# Reading a Binder Interface on a Bacterial Prolyl Isomerase

At the centre of this site sits a phenylalanine, a flat, greasy ring that several binder side chains can lean on at once. Around it the surface turns mixed: more hydrophobic side chains, glutamines, and a few charged residues. The target is a peptidyl-prolyl cis-trans isomerase from Bacteroidota, one of the enzymes that speed the flipping of peptide bonds preceding proline.

Every structure and every verdict on binding here is computed; none has been measured.

Target sequence: MGCGDQGGNAANGNAAAENKEDAPAASTSGETMALIETDMGNIKVKLYDSTPKHKENFIKLAKEGYYDGTLFHRVIPGFMVQGGDPDSKTAQPGQPLGAGGPGYTIEAEIGAKHFRGALAAARQGDQVNPEKRSSGSQFYIVQNGPVPAAQLDQIIAQKGLQYTPEEKDYYLKVGGTPFLDGDYTVFGQVVEGLDVVDKIANAQRAPGDRPLQDIKMKVKIL

Starting binder, a 92-residue minibinder: EKVEVEVLSLEDDILTLKVKMKDDDGKEKTYIFKVKVKNAKKYESVEVLSVSESKGNVFFTVKLDGKTRYFRIFEEDGEVKVTIFSLGKDDD

Structure prediction before any mutation:
């Protein structure tokens, strides 16, 4: 079930917590939580059952330590923060980033909307990737705030997607990037630490949107 | 602020854009950008999608050969710039 199909403001919050009375060894259950730790603070995300390939892959890479020491290498305030490039573990100051990954892509699981705090998979653009396959490791977290009503109405009309009143209200009051809906896989949602996402997004940047001071992460499955 | 984007031409893999925007003083400025776009033959439409309140980022899309490409207008080092972007490997 997508995070935006609920009434009220807590659009990122409730698919999760209380329903995990067992923690099977597979760790692929729908209430799986992950913790992204940074020196700027922690970001807690839930991973969606509706995107099982992306969920399982994120869990696998996190448990392998794949994300540990990678950077939030591209941050754009009013838009998103992006990380998960393995090349960023050893990057020199000023080194271009954004090309790395685990050597595979993931079939698209497009459906959930890009609300503020959405955890979504990066991918190459449609020109070389018409099937919209996701990077095996790179992800972004949506940071943008409230979407003006006129912009939202225009985007909805053009996307041809179904939006519930609750989803529209979330975009209007809390925010997100609805112009990405239908084009990228959203596989999770921030449940705690949106203020940390804001801090990361507003870090000082070099040209190319790389933070001047590296923002390293570790990812733990909870 | 209102931003208008018009595609003037697509020739020899170069997309020529006319951008009108207002600065902080309300003065309208017009910019012409030439952007290299790989493997693009047919322009279909352009649409301004969002303006980030915080930093003057403008996101727009251009539909080329049935496929959507995302563009970002922003200011860097005192210059207004346009770039094609993706949320992954950037190969345009």
């Amino acid at each position: 079930m997508g995070c935006g199909d609920q009434g009220g403001n807590a659009a990122n919050g409730n698919a999760a917590a209380e329903n995990k009375e067992d923690a099977p060894a597979a760790s692929t259950s729908g209430e799986t939580m992950a913790l992204i730790e940074t020196d700027m603070g922690n970001i807690k995300v839930k991973l969606y059952d509706s995107t099982p390939k992306h969920k399982e892959n994120f869990i696998k890479l996190a448990k392998e330590g794949y994300y540990d020491g990678t950077l939030f290498h591209r941050v754009i305030p009013g838009f998103m923060v992006q990380g998960g490039d393995p090349d960023s573990k050893t990057a020199q100051p000023g080194q271009p980033l954004g090309a790395g990954g685990p050597g595979y892509t993931i079939e698209a699981e497009i459906g959930a909307k890009h609300f503020r705090g959405a955890l979504a998979a990066a991918r190459q653009g449609d020109q070389v990737n018409p099937e919209k396959r996701s990077s095996g490791s790179q992800f972004y977290i949506v940071q943008n705030g409230p979407v003006p009503a006129a912009q939202l109405d225009q985007i909805i009309a053009q996307k041809g997607l179904q939006y519930t009143p609750e989803e529209k209200d979330y975009y209007l009051k809390v925010g997100g990037t609805p112009f990405l809906d239908g084009d990228y896989t959203v596989f999770g949602q921030v449940v705690e630490g949106l203020d940390v996402v804001d801090k990361i997004a507003n870090a000082q940047r070099a040209p190319g949107d790389r933070p001047l001071q590296d923002i390293k992460m570790k990812v733990k499955i909870l | 602020e209102k931003v208008e984007v018009e595609v003037l031409s697509l020739e020899d893999d170069i997309l020529t854009l006319k951008v009108k925007m207002k600065d902080d003083d309300g003065k309208e400025k017009t910019y012409i950008f030439k952007v290299k776009v790989k493997n693009a033959k047919k322009y279909e439409s352009v649409e301004v999608l969002s303006v980030s309140e915080s930093k003057g980022n403008v996101f727009f899309t251009v539909k080329l050969d049935g496929k959507t490409r995302y563009f970002r207008i922003f200011e860097e080092d005192g210059e207004v710039k346009v770039t094609i972007f993706s949320l992954g490997k950037d190969d345009d």

The central ring is the target's Phe79. In the starting model, Phe59, Phe85 and Leu87 of the binder all pack on it. To one side, binder Tyr70 reaches the target's Phe179, Leu180 and Asp183. Binder Arg72 lies between Ile76 and Asp209. Each mutant below is compared with the best design so far, called the reference.

## R72M

If you make R72M in this binder, predicted binding to the target goes down, and by a large margin. Arg72, on the sixth strand, packs on the target's Ile76 and forms a salt bridge with Asp209. With Met72 the model finds no reliable placement, so no new contacts can be read. A likely reason is that methionine can offer grease to Ile76 but no positive charge to Asp209. The reference is unchanged.

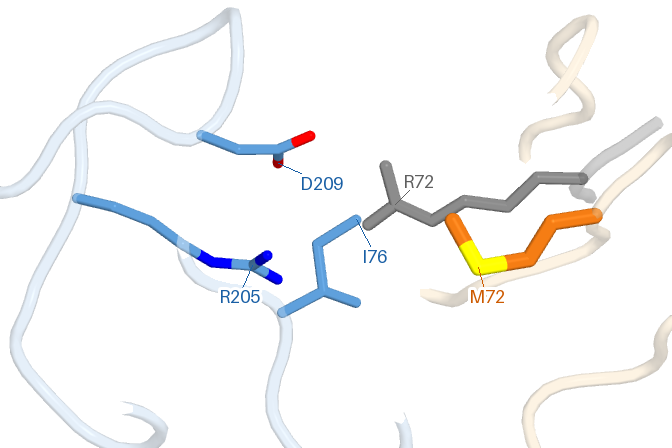
R72M in close-up, with the old side chain in gray, the new one in orange and the target's Ile76, Arg205 and Asp209 in blue. These views use one predicted model apiece and draw its polar contacts as dashes; the description keeps to bonds found in a majority of the models.

## R72L

Provided R72L is present, the binder's hold on the target is predicted to loosen, again by a large margin. The substitution removes the same packing on Ile76 and the same salt bridge with Asp209, and Leu72 also has no dependable placement. Leucine, like methionine, is uncharged, which fits the idea that Asp209 needs a positive partner. The starting design remains the reference.

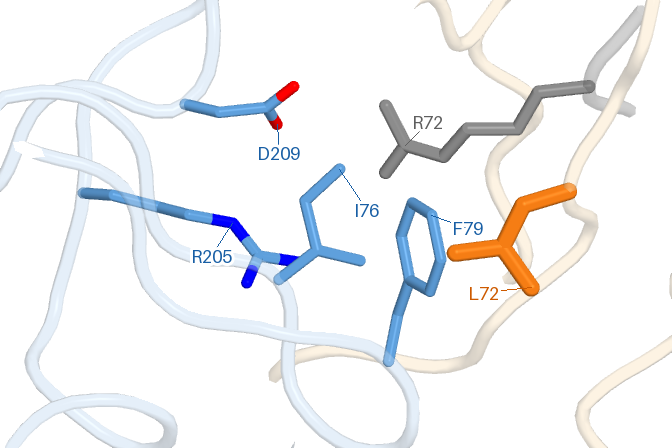
R72L in close-up, with the target's Ile76, Phe79, Arg205 and Asp209.

## G88D/D92W

On this prediction, G88D/D92W would make binding far weaker. Gly88, in a loop, only grazes the target's Gln82, Gly98, Ala122 and Arg123, while Asp92, at the chain's end, grazes Gln127. The mutant has no trustworthy pose, so the fate of these contacts is unknown. Both new side chains are bulkier than the old ones and may crowd the surface, but the pair is tested together and neither can be singled out. The reference stays.

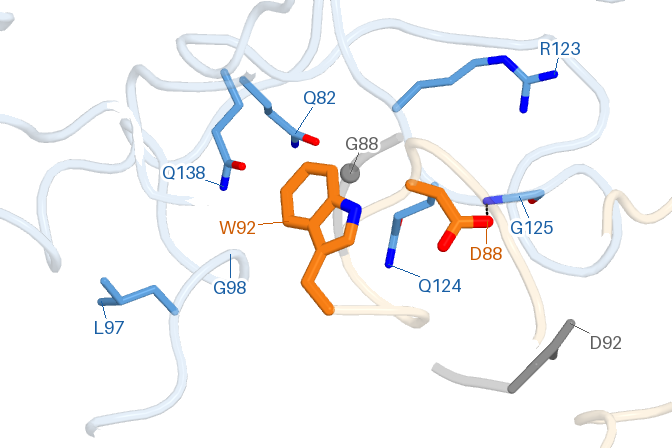
G88D/D92W in close-up, with the target's Gln82, Leu97, Gly98, Arg123, Gln124, Gly125 and Gln138.

## R69G

The interaction made by the R69G variant is predicted to keep roughly the strength of the reference. Arg69, on the sixth strand, hydrogen-bonds to the target's Gln127 and packs on it; Gly69 has no side chain to do either. Elsewhere, the backbone of binder Glu53 gains a hydrogen bond to Gln151, and Leu87 loses its packing on Leu180. The Gln127 contact therefore seems to contribute little. The reference is not replaced.

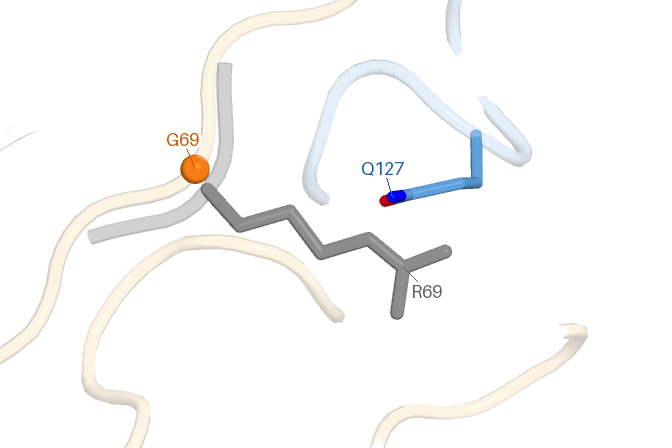
R69G in close-up, with the target's Gln127.

## E47Q

The E47Q form of the binder is predicted to grip the target about as tightly as the reference. Glu47, in a loop, hydrogen-bonds to the target's Gln154 and packs on Gln158. Gln47 keeps the packing but not the hydrogen bond, while the backbone of Val51 gains one to Gln151. Since both glutamines are neutral, losing the negative charge probably costs little here. The reference carries on as before.

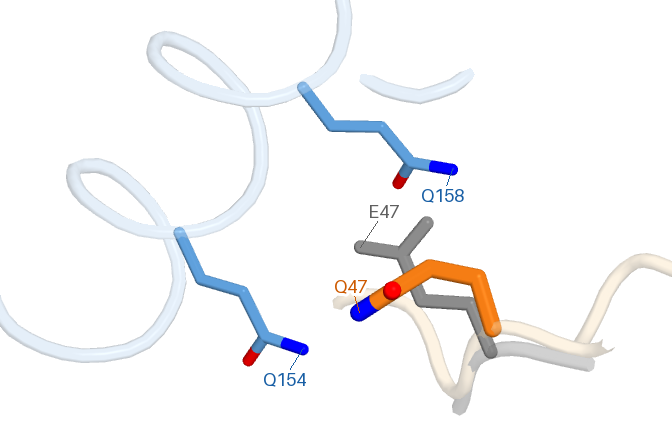
E47Q in close-up, with the target's Gln154 and Gln158.

## E76Y/F85I/L87V

For the mutant E76Y/F85I/L87V, predicted affinity roughly matches that of the reference. Position 76, on the sixth strand, packs on the target's Pro207 as glutamate or tyrosine. In the loop, position 85 packs on Phe79 either way. Val87 retains Leu87's packing on Phe79, Met80, Tyr140, Leu180 and Tyr184 and its backbone pairing with Arg123, and adds a backbone hydrogen bond to Tyr184. Ser50 newly packs on Ile155, and the backbones of Ser50 and Glu53 gain hydrogen bonds to Gln158 and Gln151. The level result may simply reflect how well the old packing survives, though opposing effects could be hidden within the trio. The reference stands.

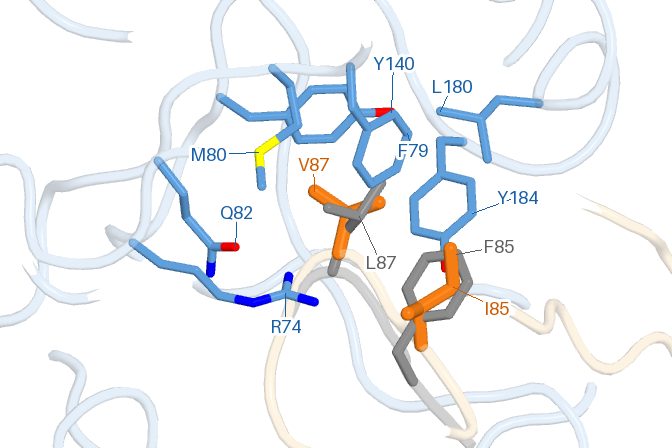
F85I and L87V in close-up, with the target's Arg74, Phe79, Met80, Gln82, Tyr140, Leu180 and Tyr184.

## L49K

If you make L49K in this binder, predicted binding to the target goes up. Leu49, in a loop, packs on the target's Phe179. Lys49 still does so and adds a hydrogen bond to Gln158; the backbone of Val51 also gains one to Gln151. Lysine plausibly suits this spot because it pairs a greasy stem with a polar end. This mutant becomes the reference.

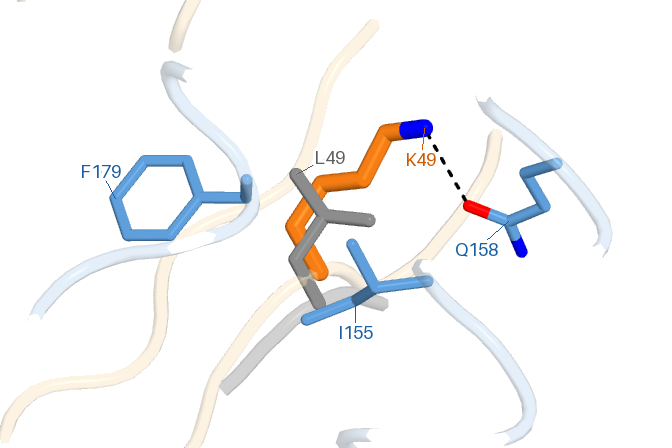
L49K in close-up, with the target's Ile155, Gln158 and Phe179.

## E1V/E47L/L87F

Provided E1V/E47L/L87F is present, the binder's hold on the target is predicted to tighten. Position 1 has no steady target contact before or after. Glu47, which in this reference hydrogen-bonds to Gln158 and packs on it, gives way to a leucine that touches nothing steadily.

Phe87 keeps all of Leu87's packing and extends it to the target's Gln82 and Ala122. Its backbone gives up the pairing with Arg123 and bonds to Gln82 instead. Nearby, Tyr70 adds packing on Asp183, while Arg72 comes close to the like-charged Arg74. The larger aromatic side chain at 87 may be what helps, but three substitutions arrive together and the credit cannot be assigned. The triple mutant is the new reference.

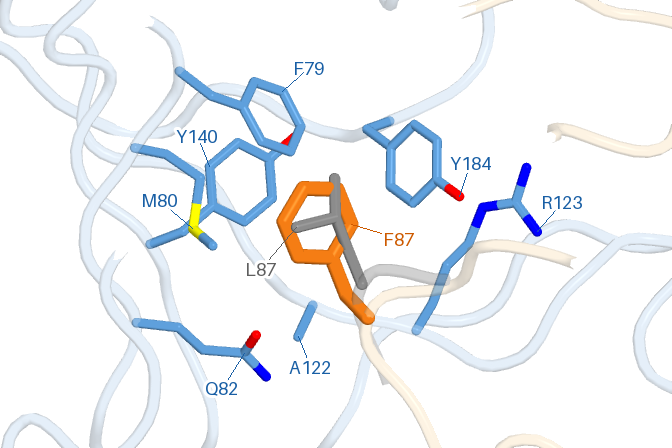
L87F in close-up, with the target's Phe79, Met80, Gln82, Ala122, Arg123, Tyr140 and Tyr184.

## S50G/T68I/F87L

On this prediction, S50G/T68I/F87L would make binding far weaker. Ser50, in a loop, hydrogen-bonds to the target's Gln158, and Gly50 makes no steady contact. Position 68, on the sixth strand, merely skims Asp126 with either residue. Leu87 loses the packing on Gln82 and Ala122 and the backbone bond to Gln82, though its backbone now bonds to Arg123 and Tyr184. Lost polar contact at 50 and lost bulk at 87 could both matter; the combination does not separate them. The reference holds its place.

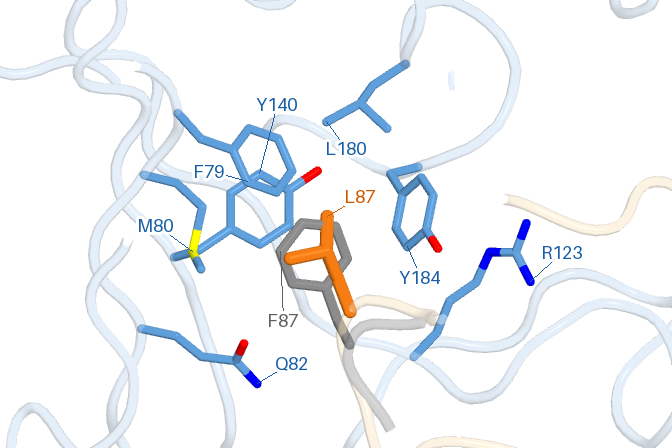
F87L in close-up, with the target's Phe79, Met80, Gln82, Arg123, Tyr140, Leu180 and Tyr184.

## N39D/K49R/S54K

The interaction made by the N39D/K49R/S54K variant is predicted to lose strength against the reference. Position 39, in a loop, brushes Gln127 as asparagine or aspartate. Lys49 has only a glancing contact with Gln154 in this reference, whereas Arg49 packs on Ile155 and Phe179. Ser54, on the fourth strand, hydrogen-bonds to the target's Asn144; Lys54 has no steady contact. Asn57 also loses its hydrogen bond to the backbone of Pro77.

The whole binder shifts, so these changes are hard to trace to single residues. Lysine's much greater size at 54 is one possible cause. The reference is kept.

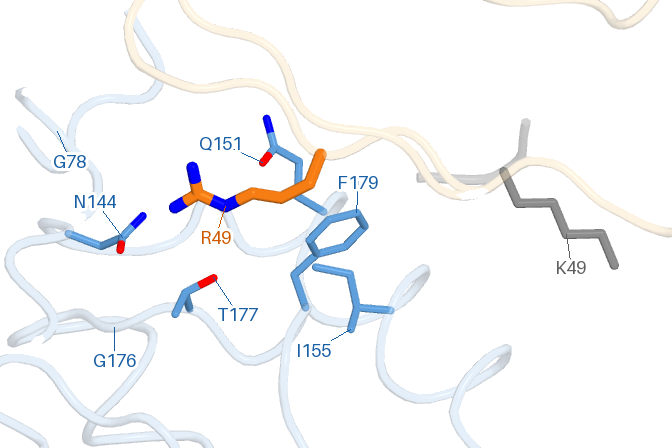
K49R in close-up, the old binder laid onto the new pose, with the target's Gly78, Asn144, Gln151, Ile155, Gly176, Thr177 and Phe179.

## V46R/S86V

The V46R/S86V form of the binder is predicted to grip the target more tightly. Both positions lie in loops. Neither Val46 nor Arg46 touches the target steadily, and residue 86 keeps its backbone hydrogen bond to the target's Arg74 as serine or valine. The contacts do not explain the gain, nor can it be assigned to either substitution. This double mutant takes over as the reference.

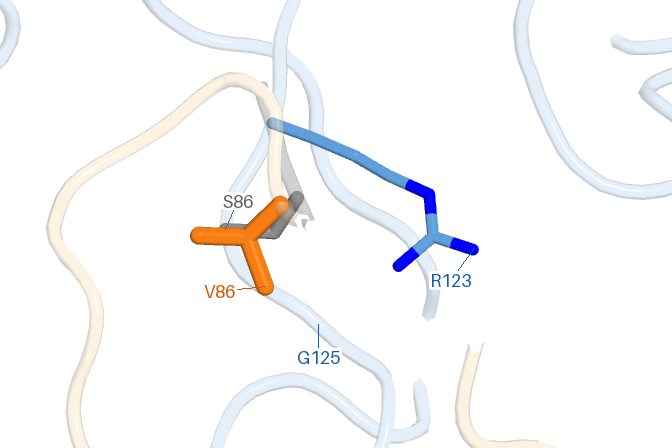
S86V in close-up, with the target's Arg123 and Gly125.

## F87L

With F87L as the only substitution, predicted affinity decreases relative to the reference. Leu87 still packs on Phe79, Met80, Tyr140, Leu180 and Tyr184, but it loses Gln82 and Ala122, along with the backbone bond to Gln82. It regains backbone pairing with Arg123.

Ser50 loses its packing on Gln154 and Ile155 and its hydrogen bond to Gln158, gaining only a backbone bond to Gln154. Lys49 now packs on Gln154 and Val51 on Phe179. The simplest inference is that leucine is too small to cover what phenylalanine covers. The reference remains.

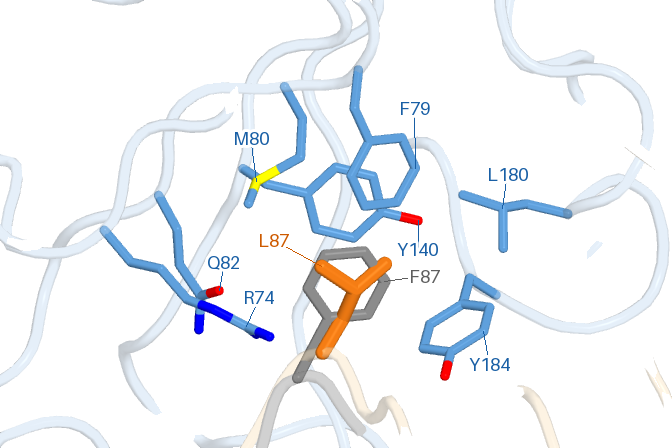
F87L in close-up, with the target's Arg74, Phe79, Met80, Gln82, Tyr140, Leu180 and Tyr184.

## F87P

If you make F87P in this binder, predicted binding to the target goes down. Pro87 packs on Phe79, Tyr140, Leu180 and Tyr184, losing Met80, Gln82 and Ala122. Its backbone pairs with Arg123 rather than bonding to Gln82. Ser50 loses the same packing and hydrogen bond as in the F87L mutant and again gains a backbone bond to Gln154; Val51 picks up Phe179, and Phe85 picks up Ile76. Proline, small and not aromatic, probably fills too little of the space. The reference does not change.

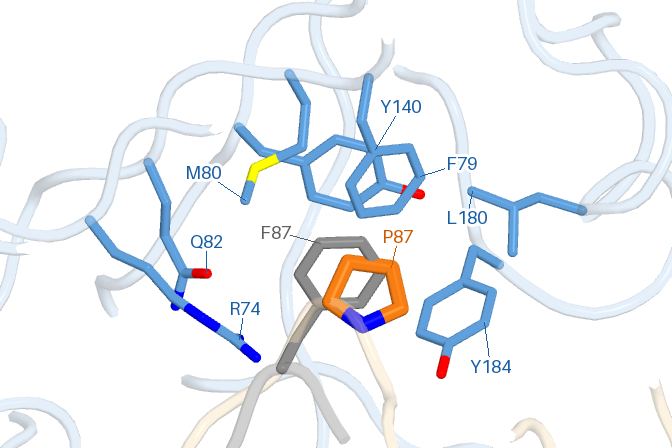
F87P in close-up, with the target's Arg74, Phe79, Met80, Gln82, Tyr140, Leu180 and Tyr184.

## K67F

Provided K67F is present, the binder's hold on the target is predicted to stay about the same. Lys67, on the sixth strand, packs on the target's Asp126. Phe67 does too, and spreads onto Gln127 and Pro130. The wider packing may be offset by the loss of a positive charge beside Asp126. The reference stays in place.

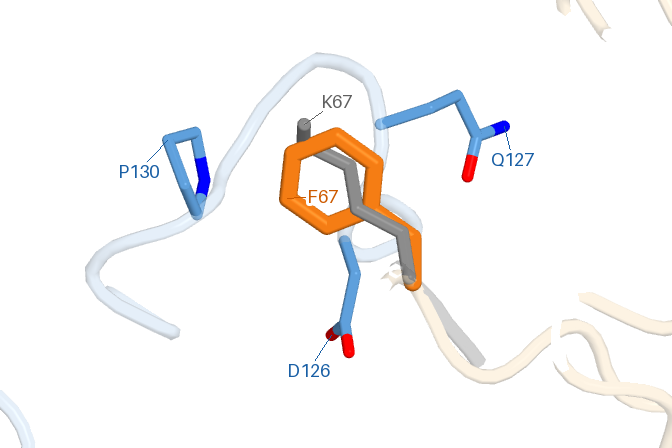
K67F in close-up, with the target's Asp126, Gln127 and Pro130.

## F59Y/K89S/D91M

On this prediction, F59Y/K89S/D91M would make binding far weaker. Position 59, on the fifth strand, packs on Phe79 and Phe179 with either ring. Lys89, in a loop, packs on Ala99, where Ser89 only skims Gly98 and Ala99. Asp91 hydrogen-bonds to Gln124 and packs on Val128; Met91 holds neither.

Asn57 loses its bond to the backbone of Pro77, though Phe87 gains backbone pairing with Arg123. Trading a polar aspartate for a nonpolar methionine beside Gln124 may hurt, but the three substitutions are not separated. The reference is retained.

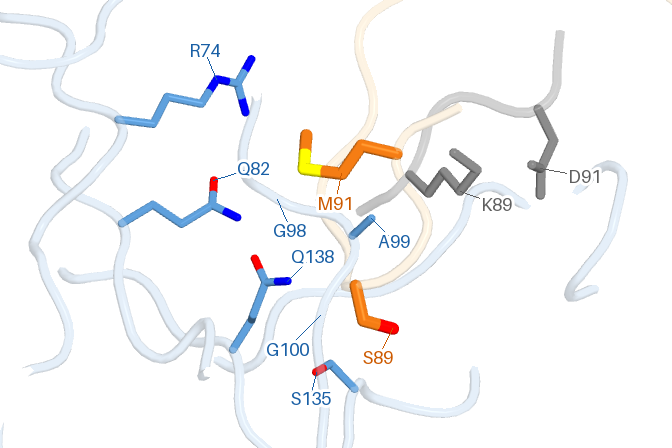
K89S and D91M in close-up, the old binder laid onto the new pose, with the target's Arg74, Gln82, Gly98, Ala99, Gly100, Ser135 and Gln138.

## Y70W/F87L

The interaction made by the Y70W/F87L variant is predicted to lose strength against the reference. Tyr70, on the sixth strand, hydrogen-bonds to the target's Lys159, Asp183 and the backbone of Phe179, and packs on Phe179, Leu180, Asp183 and Tyr184. Trp70 keeps the packing except on Tyr184 and makes none of those hydrogen bonds. Leu87 again loses Gln82 and Ala122, and Ser50 loses its contacts with Gln154, Ile155 and Gln158. F87L alone already weakens predicted binding, so the share due to Y70W is unclear. The reference is untouched.

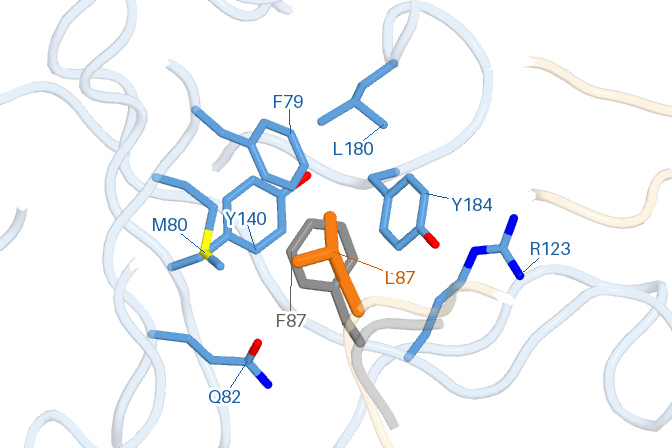
F87L in close-up, from the Y70W/F87L mutant, with the target's Phe79, Met80, Gln82, Arg123, Tyr140, Leu180 and Tyr184.

## V86R/F87L

The V86R/F87L form of the binder is predicted to grip the target less tightly. Arg86 preserves the backbone hydrogen bond to the target's Arg74. Leu87 shows the same narrower packing as in the F87L mutant, with the same rearrangement at Lys49, Ser50 and Val51. The smaller side chain at 87 is enough to account for the direction of the result, leaving the effect of V86R unknown. The reference stands.

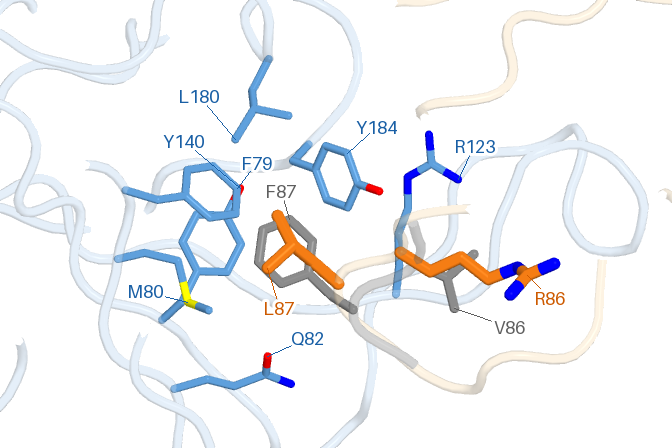
V86R and F87L in close-up, with the target's Phe79, Met80, Gln82, Arg123, Tyr140, Leu180 and Tyr184.

## The best design

The best design is the V46R/S86V mutant, which also carries L49K and E1V/E47L/L87F. It is predicted to bind far better than the starting binder.

Final binder sequence: VKVEVEVLSLEDDILTLKVKMKDDDGKEKTYIFKVKVKNAKKYESRLVKSVSESKGNVFFTVKLDGKTRYFRIFEEDGEVKVTIFVFGKDDD

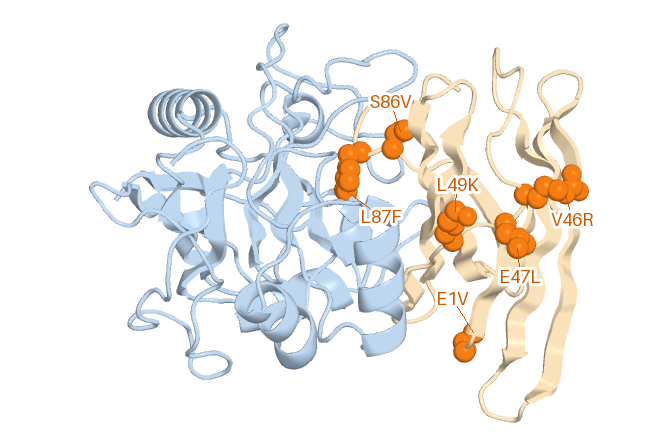
The whole final complex, with the target in pale blue, the binder in pale orange and the side chains that differ from the start as orange spheres.

## What this target wants from a binder

The predictions favor a large aromatic side chain at binder position 87, against the target's Phe79, Met80, Tyr140, Leu180 and Tyr184. Phenylalanine does better there than leucine or proline when each is tested alone. Position 72 appears to need a positive charge facing Asp209: two neutral replacements both fare far worse, though lysine is untested.

At position 49, lysine improves on leucine by itself, which suits a spot between greasy Phe179 and polar Gln158. Tyrosine at 70 combines packing with several hydrogen bonds and looks worth keeping, although its replacement is tested only alongside F87L.

Other advice is more tentative because substitutions came in groups. It seems prudent to keep small, polar serines at 50 and 54, lysine at 89 and aspartate at 91, and to avoid bulk at Gly88. Positions 67 and 69 tolerate the single changes tried, as does 47 when glutamate becomes glutamine, so they look like freer places to adjust other properties. The gain from V46R/S86V is a reminder that visible contacts do not explain everything.